# Reshaping an antibody interface with FixW

The target, nitrogen fixation protein FixW from Rhizobium: MTSSLNLGSPAPSIKVQNWLRGEPLSHFQLGKIYIVEFFSTTCGYCGPELSDLAKLHEKFSDTGVEFIGIAASEKAATADDARARVDASITKSLPNTNIRMGFDHSGEMDEDWLKASLSFHVPKTFVVDGDGSIAFIGDLLMIEDVLPKVIDGSWRASAEAKNAEEERIAEGETYAAQIVS

The starting antibody Fv: VH: EVQLLESGGGLVQPGGSLRLSCAASGFTFSKYALSWVRQAPGKGLEWVSSIGNRGDNTYYADSVKGRFTISRDNSKNTLYLQMNSLRAEDTAVYYCARLSNPGGPWHSALDVWGQGTTVTVSS VL: QAVLTQPASLSASPGASASLTCTLRSGLDVDILFIYWYQQKPGSPPQYLLRYSFDSVKQQGSGVPSRFSGSKDASANAGILLISGLQSEDEADYYCMIYYERGAVFGGGTKLTVL

Backbone model:
């Protein structure tokens, strides 16, 4: 299994039918940078991650960068049940947030973003550059260092970006080799 | 042939300091994240700290945050734990362990363990 | 509430099977987490056994016999380490682990006695 969503790839479509916070988004606008954060309501290590997302949203509020949270890997019989769980979780972790927060019950966001990049666990952070291409796939803790370089245009060609991408792909391939197929 | 060997344990008074070392061999050290895990006498395992393969991402259990510092020197294939402001509850065997996936400190097994070094904090 | 709960002890006969449970705290979901299992014999460091996950991902540690396997009980929100064909050498402490918050958490451990 190889990664088909990589640094420089066109970002997949936003396929979210269940927007719970913020203004719905149907497409990435040229000239805008987006942070897309995948989380789960039942992962024990996603709660602190959502708190950190909110801090970064505030820190970068003057830059025009857009922030999006996507609940992934939700197991519920219906979209309404999934929506209720995600809504309760967001309310608990981020009361009164205006960050775009959504959920795709169809699972296409999980498939097109997480599986395609060999990202078998949440949380996971994607940066979509102003040209609609993926600039970064990794951990939210790197964003404070990475995002200023994406904004000034120096990130994608940097040695740091190449090394981070190589490490991400190696980690994903290791997990993929362990999956019973 | 993959080995981790801890050293630097000993007896120390409360409030004192120790520095633990973990010497690695038999693998490309700079590609792997590492952890410290401790075990108090007669007790279970407790994760203490982890560090990414480049040394730029560090994580700590709440019980040691602000007192312990994890670091690594990839040129010497050595992991360190600087322990300050030691307390009686820090008394334990300290194990060095390797995370099985190359790269970051998450989502993989602690697949290689050292033999441990004993830290005793006592008046 | 403890993040992971394991029974303190379990006994089983040679040749039988043992099921060691690792129960996750309410709010965590066994169906989306990797559960890592470790064995520790007296006087020795822990040894990685295997991991089990929500999509049947399995990875055996180096040299771990195939009679060790993982599963889950979703209704109990628990991971299970199954040891079949028990041998006297399986007498040990067994720990489960998950990644939790900004680190890792071990269960309290189960002492398995083979009588």
């Amino acid at each position: 299994m190889t990664s088909s969503l990589n640094l420089g790839s066109p970002a997949p479509s936003i396929k979210v039918q269940n927007w719970l916070r913020g203004e719905p988004l149907s497409h990435f606008q040229l000239g805008k940078i987006y942070i897309v954060e995948f989380f789960s309501t039942t992962c024990g290590y996603c709660g602190p991650e959502l708190s950190d997302l909110a801090k970064l949203h505030e820190k970068f509020s003057d830059t025009g960068v857009e922030f999006i949270g996507i609940a992934a890997s939700e197991k519920a019989a219906t979209a309404d049940d999934a929506r209720a769980r995600v809504d309760a979780s967001i309310t608990k972790s981020l009361p009164n947030t205006n960050i775009r927060m959504g959920f795709d019950h169809s699972g296409e966001m999980d498939e097109d973003w997480l599986k395609a990049s060999l990202s078998f666990h949440v949380p996971k952070t994607f940066v979509v550059d102003g040209d609609g291409s993926i600039a970064f796939i990794g951990d939210l803790l790197m964003i404070e260092d990475v995002l200023p370089k994406v904004i000034d245009g120096s990130w994608r060609a940097s040695a740091e970006a190449k090394n981070a991408e190589e490490e991400r792909i190696a980690e994903g391939e290791t997990y993929a080799a362990q999956i019973v197929s | 042939e993959v080995q981790l060997l801890e050293s630097g344990g000993g007896l120390v008074q409360p409030g004192g300091s120790l520095r633990l070392s973990c010497a690695a061999s038999g693998f490309t050290f700079s590609k792997y994240a590492l952890s410290w895990v401790r075990q108090a006498p007669g007790k279970g395992l407790e994760w203490v700290s982890s560090i990414g393969n480049r040394g730029d991402n560090t994580y700590y259990a709440d019980s040691v945050k602000g007192r312990f510092t994890i670091s690594r020197d990839n040129s010497k294939n050595t992991l360190y734990l600087q322990m300050n402001s030691l307390r009686a509850e820090d008394t334990a065997v300290y194990y060095c362990a390797r995370l099985s996936n190359p790269g970051g400190p998450w989502h993989s097994a602690l697949d290689v363990w050292g033999q441990g070094t004993t830290v005793t904090v006592s008046s | 509430q403890a993040v992971l709960t394991q029974p303190a002890s379990l006994s089983a006969s040679p040749g039988a099977s043992a099921s060691l449970t690792c129960t996750l705290r309410s709010g965590l979901d066994v169906d989306i987490l990797f559960i890592y299992w470790y064995q520790q014999k007296p006087g020795s460091p822990p040894q990685y056994l295997l991991r089990y996950s929500f999509d049947s991902v399995k990875q055996q540690g180096s040299g771990v016999p195939s009679r060790f396997s993982g599963s889950k009980d979703a209704s109990a929100n628990a991971g299970i380490l199954l040891i079949s064909g028990l041998q006297s050498e399986d007498e040990a402490d067994y720990y489960c682990m998950i990644y939790y918050e900004r680190g890792a958490v071990f269960g309290g451990g189960t002492k398995l006695t083979v009588l």

The site on FixW joined several loops, including those carrying Thr42 to Gly44, Lys75 and His121, with helices carrying Tyr45, Pro48 and Asp52, and Tyr175, Gln178 and Ile179. In the starting design, the light chain made most of the contacts, while the heavy chain reached the site through CDR-H3.

Antibody residues carry the prefix H: (heavy) or L: (light), and unprefixed residues belong to FixW. Numbering is sequential along each chain. All structures and binding outcomes were computed, and none was checked by experiment.

## The CDR loops around Thr42, Tyr45 and Asp52

The mutant L:Leu33Trp was predicted to bind more loosely than the starting design. The original leucine, in CDR-L1, only grazed Tyr45. The mutant could not be placed reliably on FixW, so its contacts were unknown, although a bulky indole may have been hard to accommodate there. Leucine was retained.

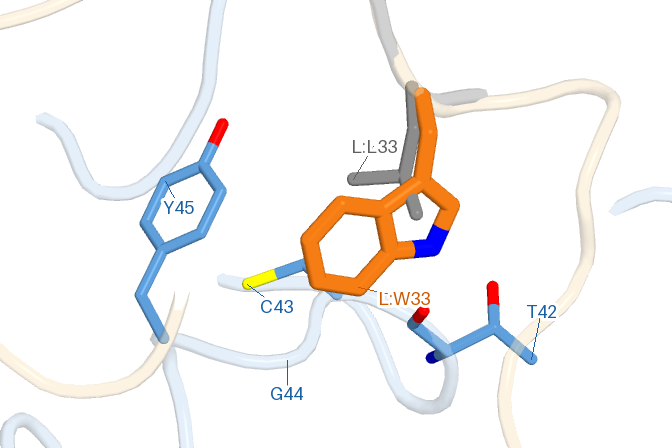
L:Leu33Trp is shown with the old side chain in gray, the new one in orange, and FixW residues Thr42, Cys43, Gly44 and Tyr45 in blue. Throughout, dashed lines are the polar contacts of just the one model drawn; the text follows the consensus of the predictions, so the two can differ.

Grafting H:Arg54Lys/L:Asp29Tyr/L:Tyr100Asp onto the starting design loosened its predicted grip. L:Asp29 in CDR-L1 had rested against Thr42, and L:Tyr100 in CDR-L3 against Gly44, whereas H:Arg54 in CDR-H2 had no consistent partner. Glycine leaves its backbone accessible to a neighbouring ring, and aspartate may have been a poor substitute in that role. With three edits and no dependable structure, however, the cause remained open. The edits were dropped.

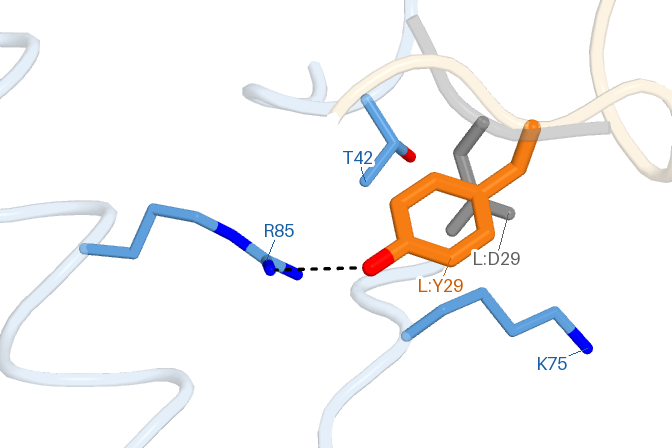
L:Asp29Tyr is shown with Thr42, Lys75 and Arg85 of FixW.

With H:His107Leu, the antibody was expected to bind less tightly. This CDR-H3 histidine had hydrogen-bonded to Tyr45, lain against Tyr45 and His121, and made a backbone hydrogen bond with Tyr175. The leucine's position was uncertain, but its side chain can neither form hydrogen bonds nor offer a flat ring, which plausibly mattered among these aromatic neighbours. Histidine stayed.

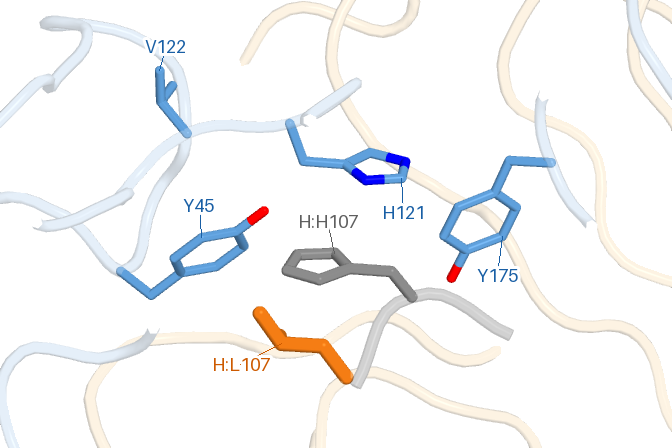
H:His107Leu is shown among Tyr45, His121, Val122 and Tyr175 of FixW.

Predicted binding by L:Ser56Glu/L:Arg102Phe trailed that of the starting design, and the pair was set aside. L:Ser56 in CDR-L2 had only brushed Val180, but L:Arg102 in CDR-L3 had leaned on Pro48 and formed a salt bridge with Asp52. No trustworthy pose emerged for the mutant. Phenylalanine cannot replace a charge pair, which offered one explanation, although the added glutamate could also have contributed.

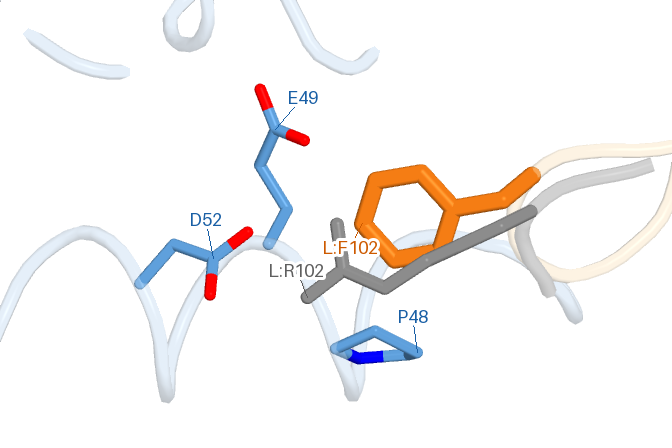
L:Arg102Phe is shown beside Pro48, Glu49 and Asp52 of FixW.

## The surface around Phe120 and His121

Introduced into the starting design, L:Ser56Phe produced a gain in computed binding. Where serine had scarcely reached FixW, phenylalanine packed against Phe120 and Ile179, and covering these hydrophobic side chains probably accounted for the benefit. Elsewhere, H:Arg54 gained a salt bridge with Asp145, so even this single edit had effects beyond its own chain. The mutant became the best design so far.

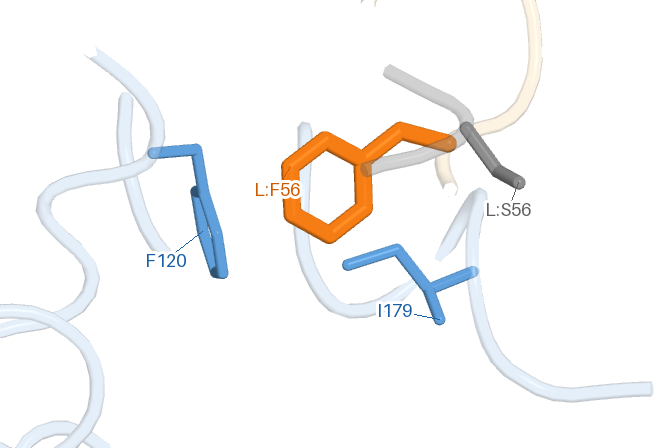
L:Ser56Phe is shown with Phe120 and Ile179 of FixW.

Once the antibody acquired H:Asn57His/H:His107Met/L:Asp31Tyr, the complex was predicted to be far less stable than that of the best design so far. H:Asn57 had contacted Leu141, H:His107 had sat against Tyr45 and His121, and L:Asp31 had both touched Lys75 and formed a salt bridge with it. The replacements could not be located with confidence. Disturbing three contact points together, one of them a charge pair, may explain the size of the loss. None of the edits was kept.

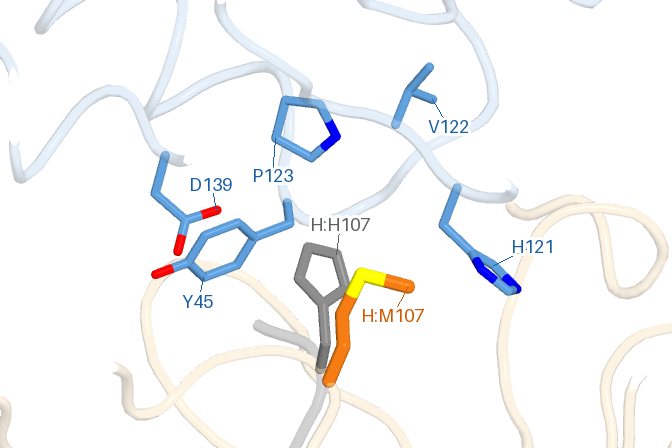
H:His107Met is shown with Tyr45, His121, Val122, Pro123 and Asp139 of FixW.

H:Trp106Asn/L:Phe34Tyr was modelled as a looser binder than the best design so far. H:Trp106 had lacked a stable contact, whereas the asparagine met Tyr45 and hydrogen-bonded to it. L:Phe34 had touched both His121 and Tyr175, but the tyrosine kept only His121. Elsewhere, H:Pro105 reached Leu141 and L:Arg51 formed a salt bridge with Glu171, while L:Phe56 lost Phe120. The lost aromatic packing may have outweighed the additions, since new polar contacts must repay the cost of displacing water. The pair was discarded.

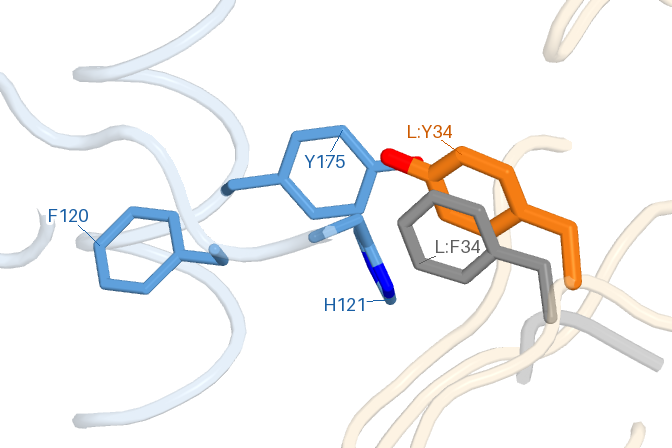
L:Phe34Tyr is shown near Phe120, His121 and Tyr175 of FixW.

## The Gly44 backbone and the light-chain contacts

Grafting L:Leu33Asn onto the best design so far improved its predicted grip. Leucine, which by then lay against Cys43, gave way to an amide that hydrogen-bonded to the backbone of Thr42 and Gly44. The gain came even though L:Ile32 lost its packing with Thr42 and L:Tyr99 its packing with Tyr45. Together with the tryptophan mutant, this suggested that the position suited a compact side chain able to satisfy the loop's polar backbone. The edit was carried forward.

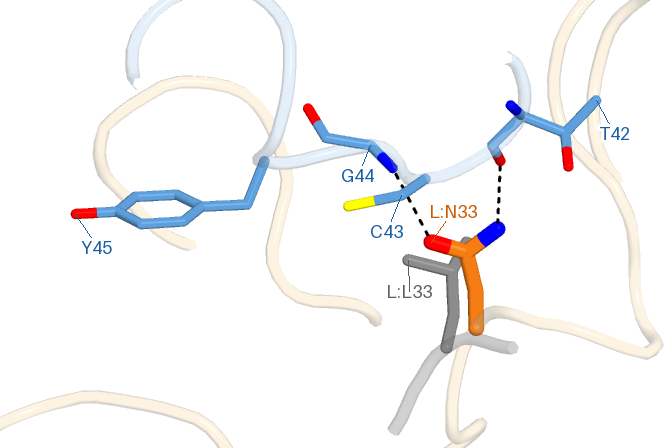
L:Leu33Asn is shown alongside Thr42, Cys43, Gly44 and Tyr45 of FixW.

With L:Glu101Asp, the antibody was expected to bind about as tightly as before. Both residues made the same backbone-to-backbone hydrogen bond with Gly44, but the shorter aspartate no longer reached Pro48. A main-chain bond need not depend on side-chain length, and the proline contact apparently added little. The design kept glutamate.

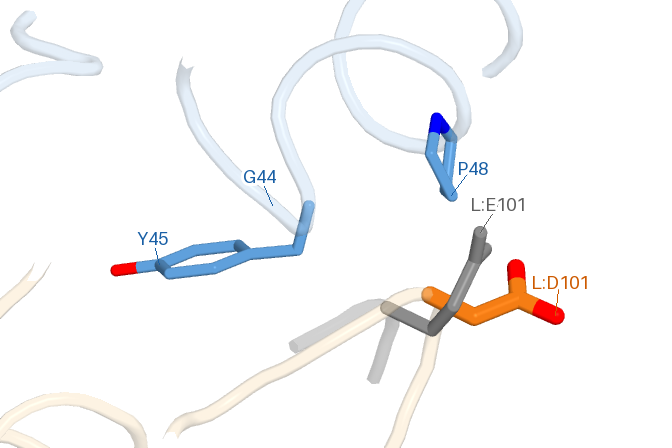
L:Glu101Asp is shown with Gly44, Tyr45 and Pro48 of FixW.

Computed binding by L:Phe56Glu/L:Tyr100Gln fell behind that of the best design so far. Glutamine preserved the tyrosine's contact with Gly44, but glutamate gave up Phe120 and Ile179 and merely skimmed Gln178. L:Ser53 gained packing and a hydrogen bond with Tyr175, without making up the difference. Placing a charge beside a hydrophobic patch seemed the likelier cause, consistent with the earlier mutant carrying L:Glu56, although neither tested glutamate alone. Both edits were rejected.

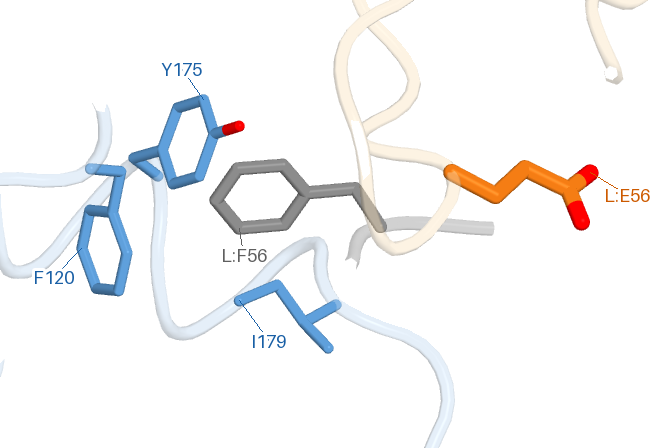
L:Phe56Glu is shown with Phe120, Tyr175 and Ile179 of FixW.

## The heavy-chain side of the interface

Introduced into the best design so far, H:Tyr59Trp/H:Gly103Arg produced a predicted gain in binding. In CDR-H2, tyrosine had made only glancing contact with Tyr45 and Leu141, whereas the larger tryptophan settled against Leu141. In CDR-H3, glycine had held no steady contact, while arginine lay along Glu167 and formed a salt bridge with it. H:His107 also gained a hydrogen bond to His121. Each new side chain suited its partner chemically, but their contributions could not be separated. Both were adopted.

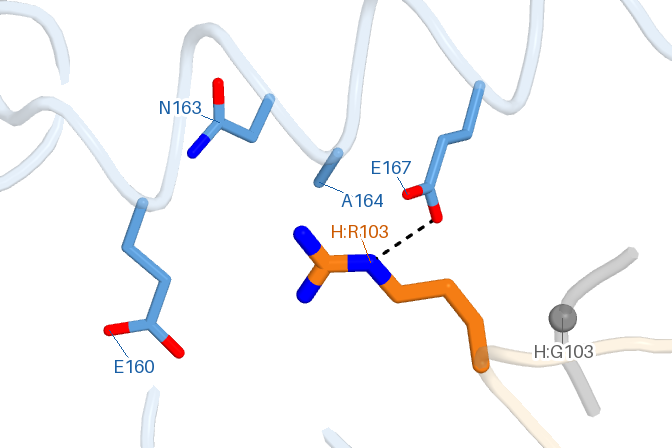
H:Gly103Arg is shown with Glu160, Asn163, Ala164 and Glu167 of FixW.

When the antibody then acquired H:Gly52Ile/L:Ser53Leu/L:Tyr99Trp, the modelled complex became more stable. Neither H:Gly52 nor L:Ser53 had engaged FixW consistently. The isoleucine now packed against Leu141, and the leucine lightly touched Phe120 and His121. L:Trp99, like the tyrosine before it, hardly met Gly44 and Tyr45.

The surrounding contacts also shifted. L:Asn33 gained packing with Cys43, and L:Val57 with Phe120 and Tyr175. H:Trp106 lost a contact it had by then made with Tyr45, and H:His107 lost its packing and hydrogen bond with His121. Better hydrophobic coverage was a reasonable explanation, though no single edit could be credited. All three were carried forward.

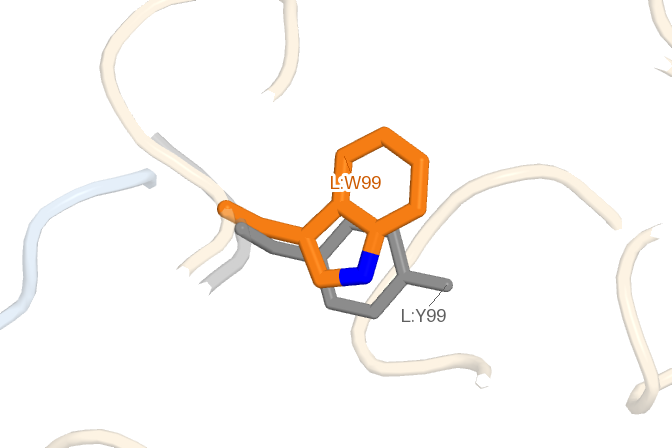
L:Tyr99Trp is shown with no FixW residue near enough to be drawn.

## CDR-L1 beside Lys75 and Cys43

L:Gly27Ser/L:Asp31Glu was predicted to bind more weakly than the best design so far. Serine, like glycine, made only marginal contact with Thr41 and Thr42. Glutamate kept the salt bridge with Lys75 but lost the aspartate's packing against it. Meanwhile, L:Ile32 regained Thr42, and the bridge between H:Arg54 and Asp145 disappeared. The longer acid may have fitted less well, or replacing glycine may have restricted the loop. Neither edit was retained.

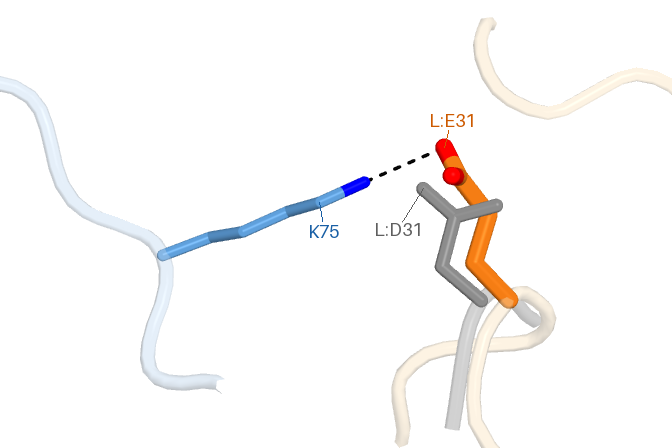
L:Asp31Glu is shown with Lys75 of FixW.

Grafting L:Ile32Gln onto the best design so far left its predicted grip essentially unchanged. Glutamine maintained the isoleucine's contact with Cys43 and also reached Ser40, while H:Ile52 lost Leu141. These changes may have offset one another, and isoleucine remained in place.

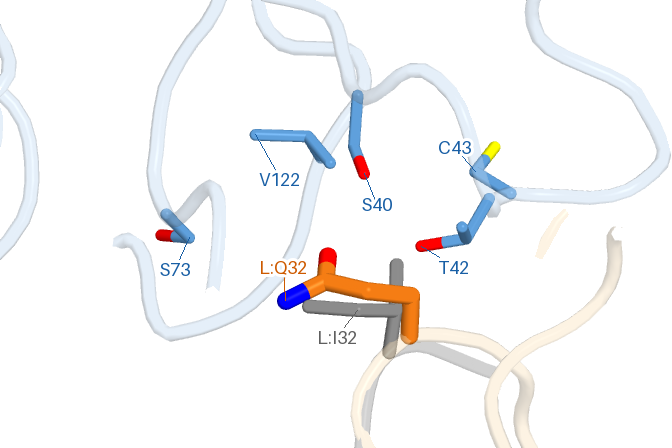
L:Ile32Gln is shown among Ser40, Thr42, Cys43, Ser73 and Val122 of FixW.

## The whole interface

The best design overall carried H:Gly52Ile/H:Tyr59Trp/H:Gly103Arg and L:Leu33Asn/L:Ser53Leu/L:Ser56Phe/L:Tyr99Trp. Its interface was modelled with confidence, and its predicted binding was far better than that of the starting design.

Its sequence: VH: EVQLLESGGGLVQPGGSLRLSCAASGFTFSKYALSWVRQAPGKGLEWVSSIINRGDNTWYADSVKGRFTISRDNSKNTLYLQMNSLRAEDTAVYYCARLSNPRGPWHSALDVWGQGTTVTVSS VL: QAVLTQPASLSASPGASASLTCTLRSGLDVDINFIYWYQQKPGSPPQYLLRYLFDFVKQQGSGVPSRFSGSKDASANAGILLISGLQSEDEADYYCMIWYERGAVFGGGTKLTVL

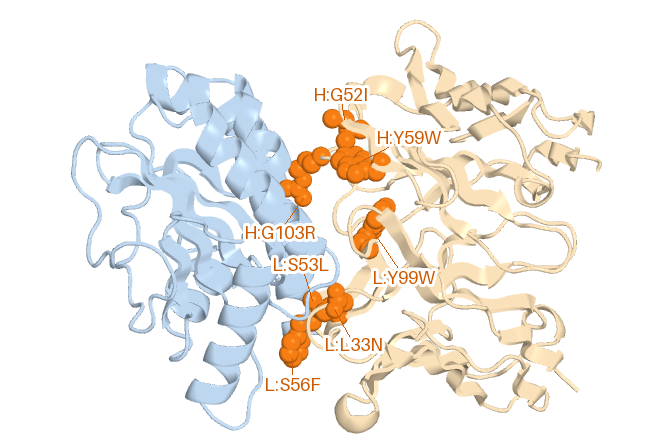
The final complex is shown with FixW in pale blue, the antibody in pale orange, and side chains that differ from the start as orange spheres.

Against FixW, the predictions favored a small hydrogen-bonding side chain, L:Asn33, beside the Thr42 and Gly44 backbone, and a hydrophobic ring, L:Phe56, near Ile179. Each had the support of a single edit. In the final model, L:Phe56 lay against Gln178 and Ile179, L:Val57 covered Phe120 and Tyr175, and L:Phe34 met His121. L:Asp29 and L:Glu101 made main-chain hydrogen bonds to Thr42 and Gly44, respectively, while H:Asn57 and the hydrophobic H:Ile52 and H:Trp106 surrounded Leu141.

They also favored complementary charges: L:Asp29 and L:Asp31 opposite Lys75, L:Arg102 opposite Asp52 (despite the nearby Lys55), and H:Arg54 opposite Asp145. The case for H:Trp59 and H:Arg103 was less certain, because their contacts did not persist in the final model.

The predictions argued most directly against tryptophan in place of L:Asn33 and leucine in place of H:His107, although that histidine's contacts also faded by the end. Less directly, the combined edits argued for avoiding an acid in place of L:Phe56, the loss of aromatic packing near Phe120 and Tyr175, and aromatic replacements for the salt-bridging L:Asp31 and L:Arg102.